# Design review: a minibinder against a cyanobacterial diphosphokinase

The target is 2-amino-4-hydroxy-6-hydroxymethyldihydropteridine diphosphokinase from Cyanobacteriota, an enzyme of folate biosynthesis.

Target sequence: MSYLSKTDSDDRDRTTWLPAAIALGSNIGESQKTLSAAIEVIDSATHTTVVARSPFYKTAAVGPPQPDYINACITIKTALSPQQLLRHLLAIEKQFGRVRKERWGPRSLDLDLLLYDSHIIDIPGLTIPHPRLHERRFVLVPLTDIAPKWQHPIFQTTIEACLAKLSKQALDQATEKIGPAPPTSYESSYESSYESQTV

The binder is an 88-residue helical minibinder.

Starting design: PTKNERIEEKIVSELGALFENLRDEKEFRKRAIEVLLKYGISKKDSKDLIKIATKLFSGAKTGAQQVSLSKFEMMARYNLEDLLEKMN

Here is the predicted structure of the unmutated complex.
Amino acid sequence: MSYLSKTDSDDRDRTTWLPAAIALGSNIGESQKTLSAAIEVIDSATHTTVVARSPFYKTAAVGPPQPDYINACITIKTALSPQQLLRHLLAIEKQFGRVRKERWGPRSLDLDLLLYDSHIIDIPGLTIPHPRLHERRFVLVPLTDIAPKWQHPIFQTTIEACLAKLSKQALDQATEKIGPAPPTSYESSYESSYESQTV
Amino acid sequence: PTKNERIEEKIVSELGALFENLRDEKEFRKRAIEVLLKYGISKKDSKDLIKIATKLFSGAKTGAQQVSLSKFEMMARYNLEDLLEKMN
């Protein structure tokens, strides 16, 4: 056992990388900066790389006044199993909920594992595909930007088809594009400088 | 509940029983077509639903996918909504 793991672990890790899709959301504090920082944390891990980033979207509040949500999706390649990936995402959420200084206040970050390859997984604490993926315009819109042809493994239809069906139902969940995700906007250097001071 | 909602739930229940109780893919496909015809859905209009349902059935029975009854029923409701609207 031990001698086999010494010689081959790196090669096996590279051969087991699989695609996954993640939804991101935040509605407290500087939400766009929070999402950008979360994406960079995901991308910086040795076991995971971000393949595509959607634009940021604002979901208009309905009912009582409340902050608008900022939403995005990413696709990744990962060497982590679905359970390991979920644990990693939960640790990132917890990190962002705990990074509080009086100047910055609490941060809200939601990370949802949407899809993992073509797998259907249903175990305690982990359901893939995400059970609400097909009902959420604020997920389907940004996901369609970056993975329109990815098939929902239960319905066996594409993400763009899921969005089209939801849109025909005339129940509008208002979602407005506010700009591309900033892999290149100033601000990786501006954002990075700001975040380095805080973390 | 509406007439279509009552029909939908009957179809979902009957397809779910086939999903749970059968082991053979060809028998499942045959019996699922019969359920849909019973409720007035033509074989032509049933084509995509039967293909999807059979794939989930086979994935569950071979262990290739973790398809529970609730996931199978979710698939059925999703695909029946449009079919039943077209009939009315």

The site on the target includes the stretch from S118 to I123, strand residues T127 and I128, a loop carrying I154, F155 and Q156, and helical residues H134 and K165. All structures and binding effects described here come from computation, and none has been measured.

In the starting design, binder loop residues Q65, Q66 and V67 lie against target I120 and I121, while I52 in the binder's helix 3 meets target Q156. Helix 4 presents K71, M74, M75, Y78, E81 and D82 to the site. Each round applies a mutation to the incumbent, the best design so far, and is judged against it.

## 1. L56H

All told, the L56H variant is predicted to bind the target far more weakly. Binder L56, in helix 3, only brushes target I120, P153 and I154, yet with histidine there the complex cannot be modelled reliably. A polar ring may suit these nonpolar surroundings poorly or disturb the binder's own packing. The starting design remains the incumbent.

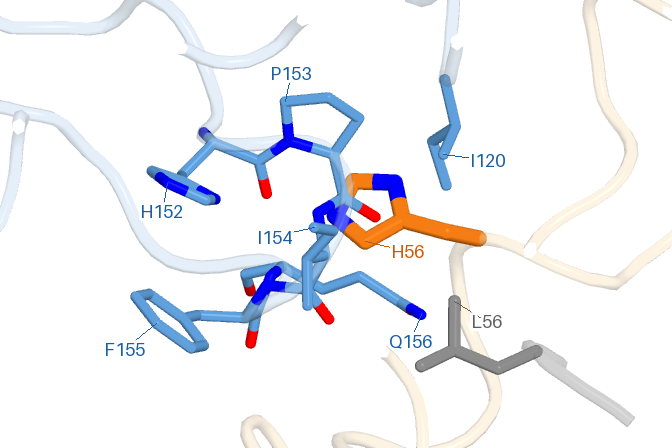
L56H overlaid on the earlier pose, with the old side chain gray, the new one orange and target residues, including I120, P153 and I154, blue. These views use one predicted model apiece and draw its polar contacts as dashes; a bond that most other predictions lack is treated as absent in the text.

## 2. K71R

K71R probably improves binding, according to the prediction. In helix 4, lysine forms a salt bridge with target D122 and rests against I120 and I154. Arginine still touches D122 and I154, and it donates a hydrogen bond to the backbone of target P129. Its longer reach to the main chain plausibly accounts for the gain. K71R is carried forward.

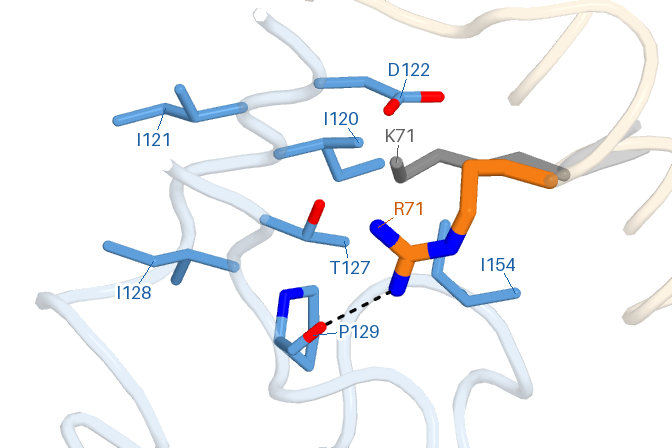
K71R beside target D122, P129 and I154.

## 3. Q66W

With Q66W, the binder is expected to bind the target far less readily. Loop residue Q66 pairs backbone to backbone with target I120, lies against I121 and hydrogen-bonds to the backbone of D122. Tryptophan holds no lasting contact, and binder Q65 also loses its bonds to the backbone of target S118 and I120. The bulky ring appears to unseat the loop, and the mutation is dropped.

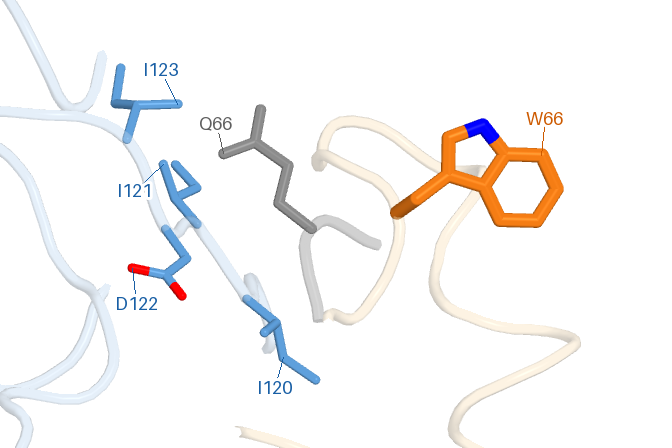
Q66W alongside target I120 to I123.

## 4. I52L

The I52L variant is modelled as engaging the target far less strongly than the incumbent does. Isoleucine in helix 3 rests on target Q156. Leucine touches both F155 and Q156, and binder K55 gains a hydrogen bond to Q156. These added contacts do not explain the decline, and they show that touching more of the target is no guarantee of improvement. The incumbent stands.

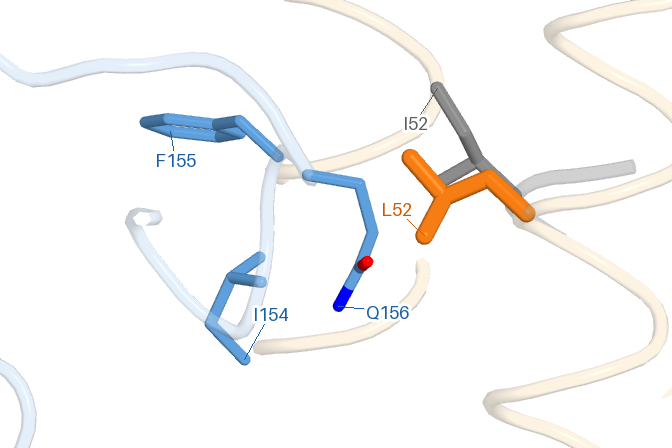
I52L near target I154, F155 and Q156.

## 5. D82L

Overall, the D82L variant has weaker computed binding. Aspartate in helix 4 makes a salt bridge with target K165, whereas leucine can only lie against it. The backbone hydrogen bond between binder Y78 and target K165 also goes, as does the contact of binder L56 with target I154. A nonpolar side chain may be a poor neighbour for this lysine, and D82 stays.

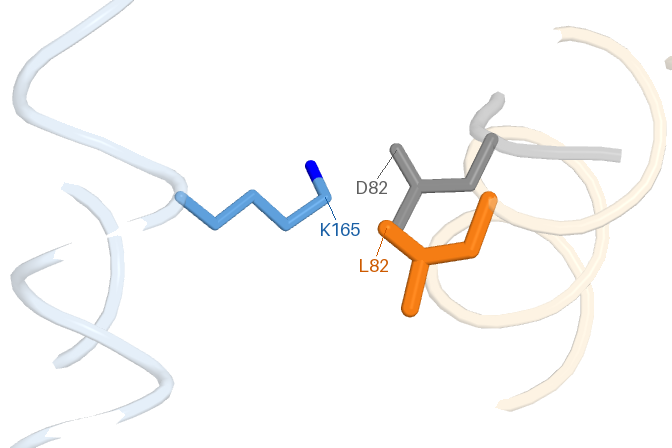
D82L next to target K165.

## 6. Y78G

Y78G is predicted to impair binding severely. The helix 4 tyrosine sits against target H134, F155 and K165, with a backbone hydrogen bond to K165. The glycine variant yields no trustworthy placement on the target. Glycine removes a broad aromatic surface and tends to destabilize helices, so either effect could contribute. Y78 is retained.

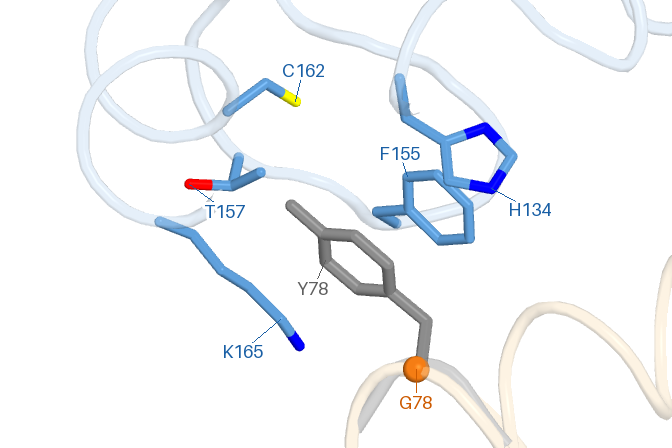
Y78G overlaid on the earlier pose, among target H134, F155 and K165.

## 7. I52K

Carrying I52K, the binder is expected to bind the target more readily. Lysine keeps the contact that isoleucine has with target Q156 and adds hydrogen bonds, one to the main chain of F155 and a backbone bond with Q156. These seem to outweigh packing lost elsewhere, between binder L56 and M74 and target I154, and between binder R71 and target D122. The incumbent becomes I52K/K71R.

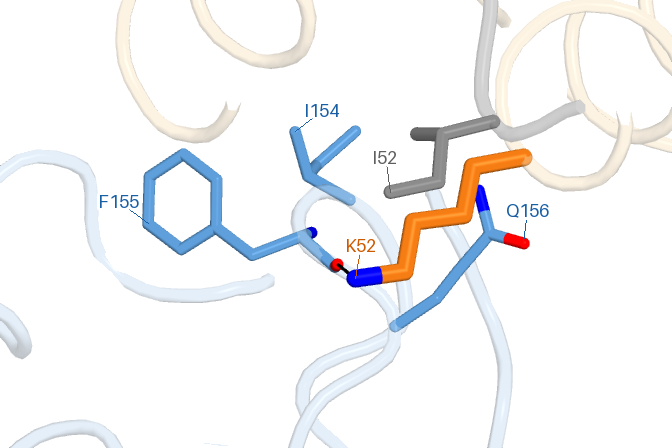
I52K beside target I154, F155 and Q156.

## 8. Q66G

The Q66G variant is computed to engage the target less strongly than the incumbent does. Glycine only grazes target I120, giving up glutamine's hydrogen bonds to I120 and D122 and its contact with I121. Even the bond between the two backbones goes, which suggests that the side chain helps position the binder's loop. Q66 stays.

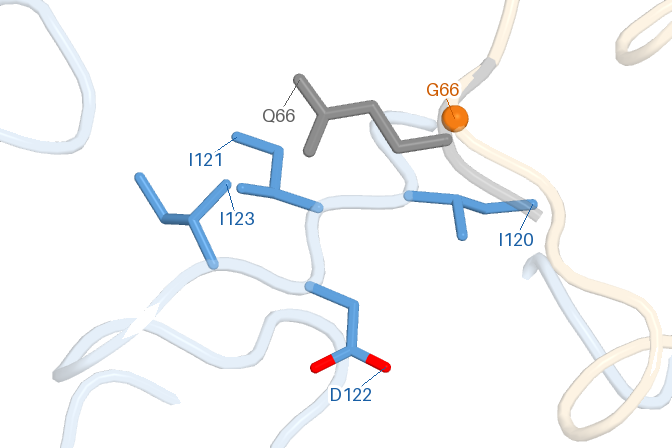
Q66G alongside target I120, I121 and D122.

## 9. R71E

R71E sharply impairs predicted binding. In this incumbent, arginine forms a salt bridge with target D122 and bonds to the backbone of P129. Glutamate still touches target I154, but it cannot donate that hydrogen bond and brings a negative charge close to D122, which probably repels it. Binder K52 and Q66 also lose their bonds to the backbone of target F155 and D122, respectively. The mutation is set aside.

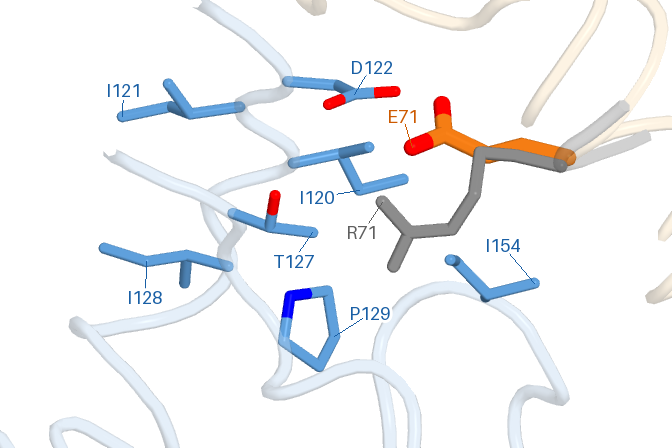
R71E near target D122, P129 and I154.

## 10. Q66F

With Q66F in place, the binder is predicted to bind far less readily. Phenylalanine keeps none of glutamine's contacts with target I120, I121 and D122. Binder Q65 comes away from target H119, and binder V67 from target I120. A new bond from binder R71 to the backbone of target I128 evidently does not compensate. An aromatic ring again seems to disrupt the loop, and the incumbent holds.

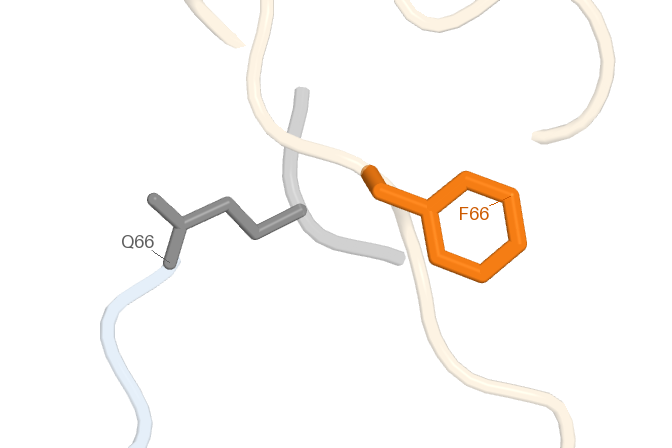
Q66F with the old binder overlaid on the new pose and no target residue near enough to draw.

## 11. D82E

On balance, the D82E variant is modelled as binding about as well as the incumbent. The longer acid loses aspartate's salt bridge with target K165 and finds no stable replacement. That bridge therefore looks dispensable, and the penalty for D82L may owe more to leucine's nonpolar character or to the other contacts lost with it. D82 is kept.

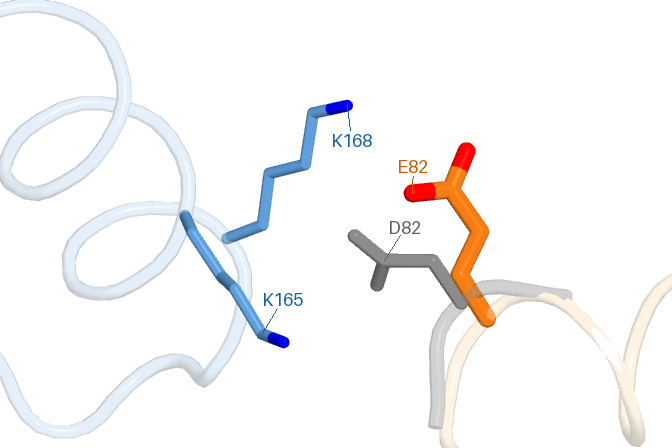
D82E near target K165 and K168.

## 12. R71Q

The R71Q variant is predicted to engage the target more strongly than the incumbent does. Glutamine gives up the salt bridge with target D122 and the bond to P129. It instead hydrogen-bonds to the backbone of both I121 and I128 while lying against D122 and I154. Binder S68 gains contact with target D122 and binder M74 with target I154, though Q66 loses its bond to the target backbone.

Across the residues tried at position 71, bonding to the target's main chain appears to matter more than pairing charges. The incumbent is now I52K/K71Q relative to the start.

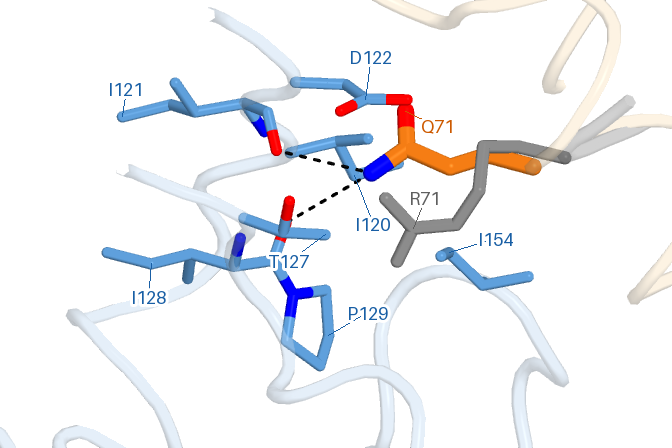
R71Q among target I121, D122, I128 and I154.

## 13. E81K

All told, the E81K variant shows about the same computed binding. Glutamate in helix 4 forms a salt bridge with target K165, while lysine merely skims target Q169. Tolerance of a full charge reversal suggests that this bridge contributes little, as is common for ion pairs exposed to water. The mutation is not carried forward.

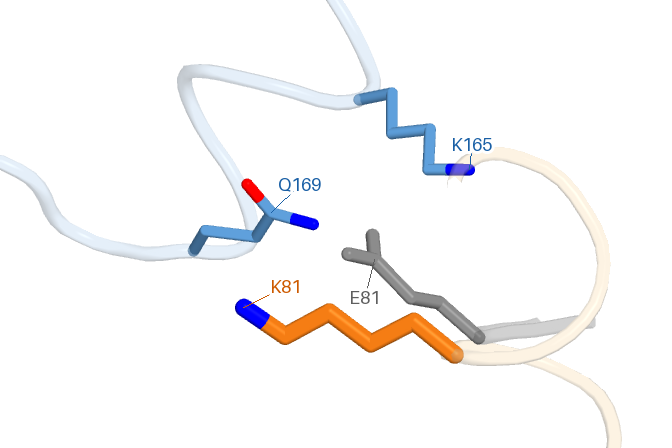
E81K near target K165 and Q169.

## 14. Q66W

Q66W, now made alongside K52 and Q71, is expected to impair binding. Here glutamine has only glancing contact with target I120 through I123, and tryptophan settles against I123. The penalty is milder than in round 3, perhaps because there are fewer glutamine interactions to lose, although the contacts alone do not explain why tryptophan still trails. Q66 stays.

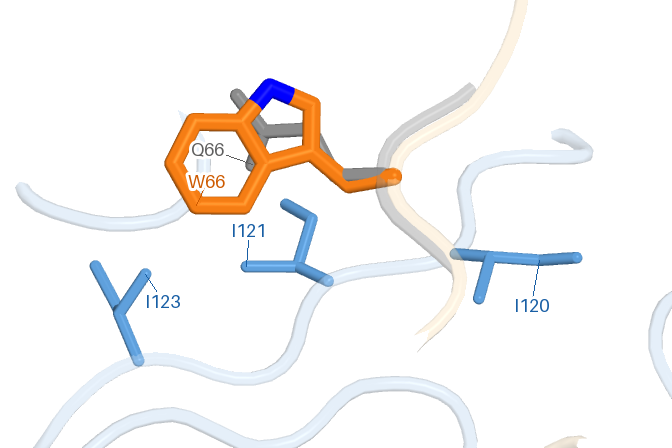
Q66W beside target I120, I121 and I123.

## 15. I11V

Carrying I11V, the binder is predicted to bind the target much as before. Position 11 lies in helix 1, where neither residue makes lasting contact with the target. Shortening the side chain by one carbon appears to be tolerated, and the incumbent is unchanged.

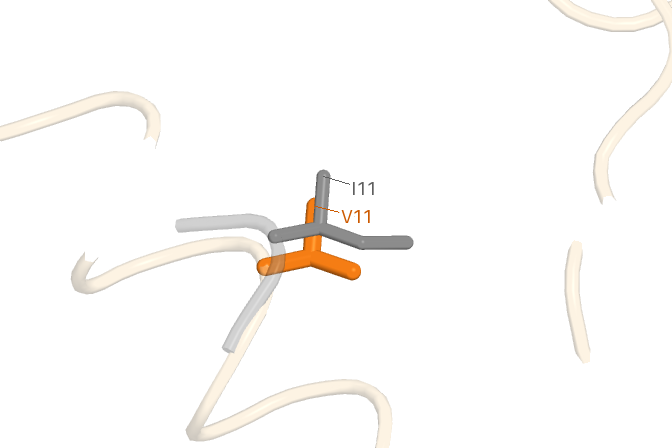
I11V, with no target residue close enough to show.

## 16. I50A

The I50A variant is modelled as engaging the target about as strongly as the incumbent does. Although position 50 shares helix 3 with K52, neither isoleucine nor alanine there holds a contact with the target, which likely explains the indifference. I50 is kept.

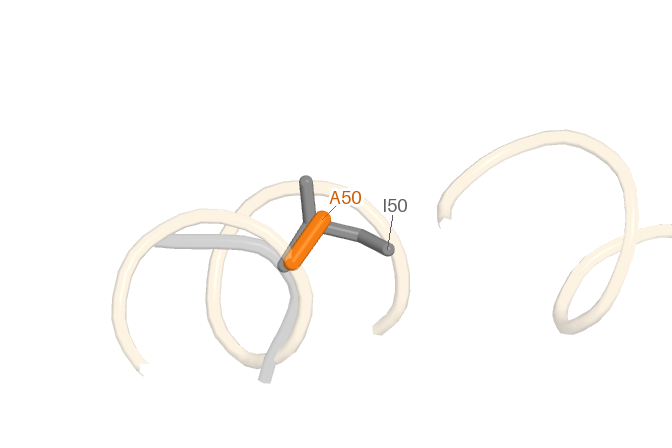
I50A, with no target residue within drawing range.

## 17. S68K

Overall, the S68K variant is predicted to bind more weakly. The loop serine sits against target D122 and hydrogen-bonds to it. Lysine makes a salt bridge there, but the binder shifts on the target. Binder M75 and N79 gain contacts with target F155, while K52 loses its hydrogen bonds to target F155 and Q156, and V67 leaves target I120. Accommodating the longer side chain seems to cost more than the charge pair returns, and S68 stays.

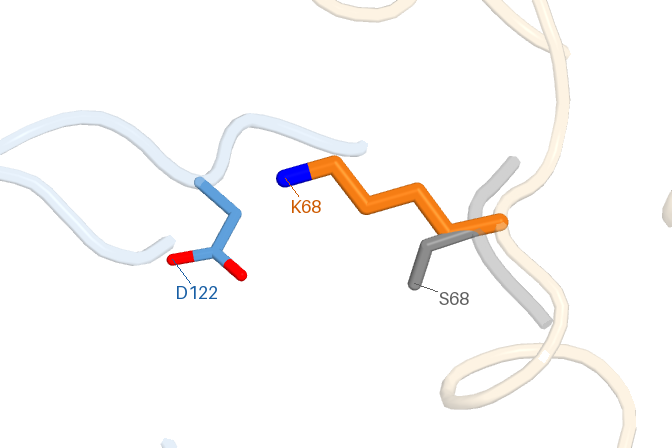
S68K beside target D122, with the old binder overlaid on the new pose.

## The resulting design

The best design is I52K/K71Q, the incumbent from round 12. Its predicted binding is far better than that of the start, and its interface is modelled with confidence.

Final sequence: PTKNERIEEKIVSELGALFENLRDEKEFRKRAIEVLLKYGISKKDSKDLIKKATKLFSGAKTGAQQVSLSQFEMMARYNLEDLLEKMN

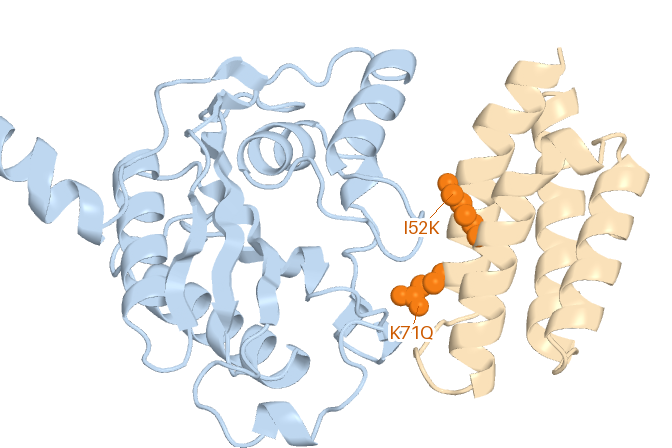
The whole final complex, with the target pale blue, the binder pale orange and the side chains changed by I52K/K71Q as orange spheres.

## What this target wants from a binder

The predictions favor hydrogen bonds to the target's backbone, set around a nonpolar patch. Glutamine is the best residue tried at binder position 71, where it links target I121 and I128. Lysine is the best at 52, where it bonds to target F155 and Q156. Binder M74, M75 and Y78 together cover target H134, I154 and F155. The results support keeping a large aromatic at 78 and leucine at 56, while the methionines are untested.

In the binder's loop, the predictions favor glutamine at 66 and a small hydrogen-bonding serine at 68, with Q65 and V67 resting on target I120. The salt bridges from binder 81 and 82 to target K165 each look expendable, although 82 does better as an acid than as leucine. The smaller side chains tried at 11 and 50 make little difference.

The substitutions to avoid are aromatics or glycine at 66, glutamate at 71, glycine at 78, histidine at 56, leucine at 52 and lysine at 68. Near target D122, the predictions favor well-placed neutral hydrogen bonds over salt bridges.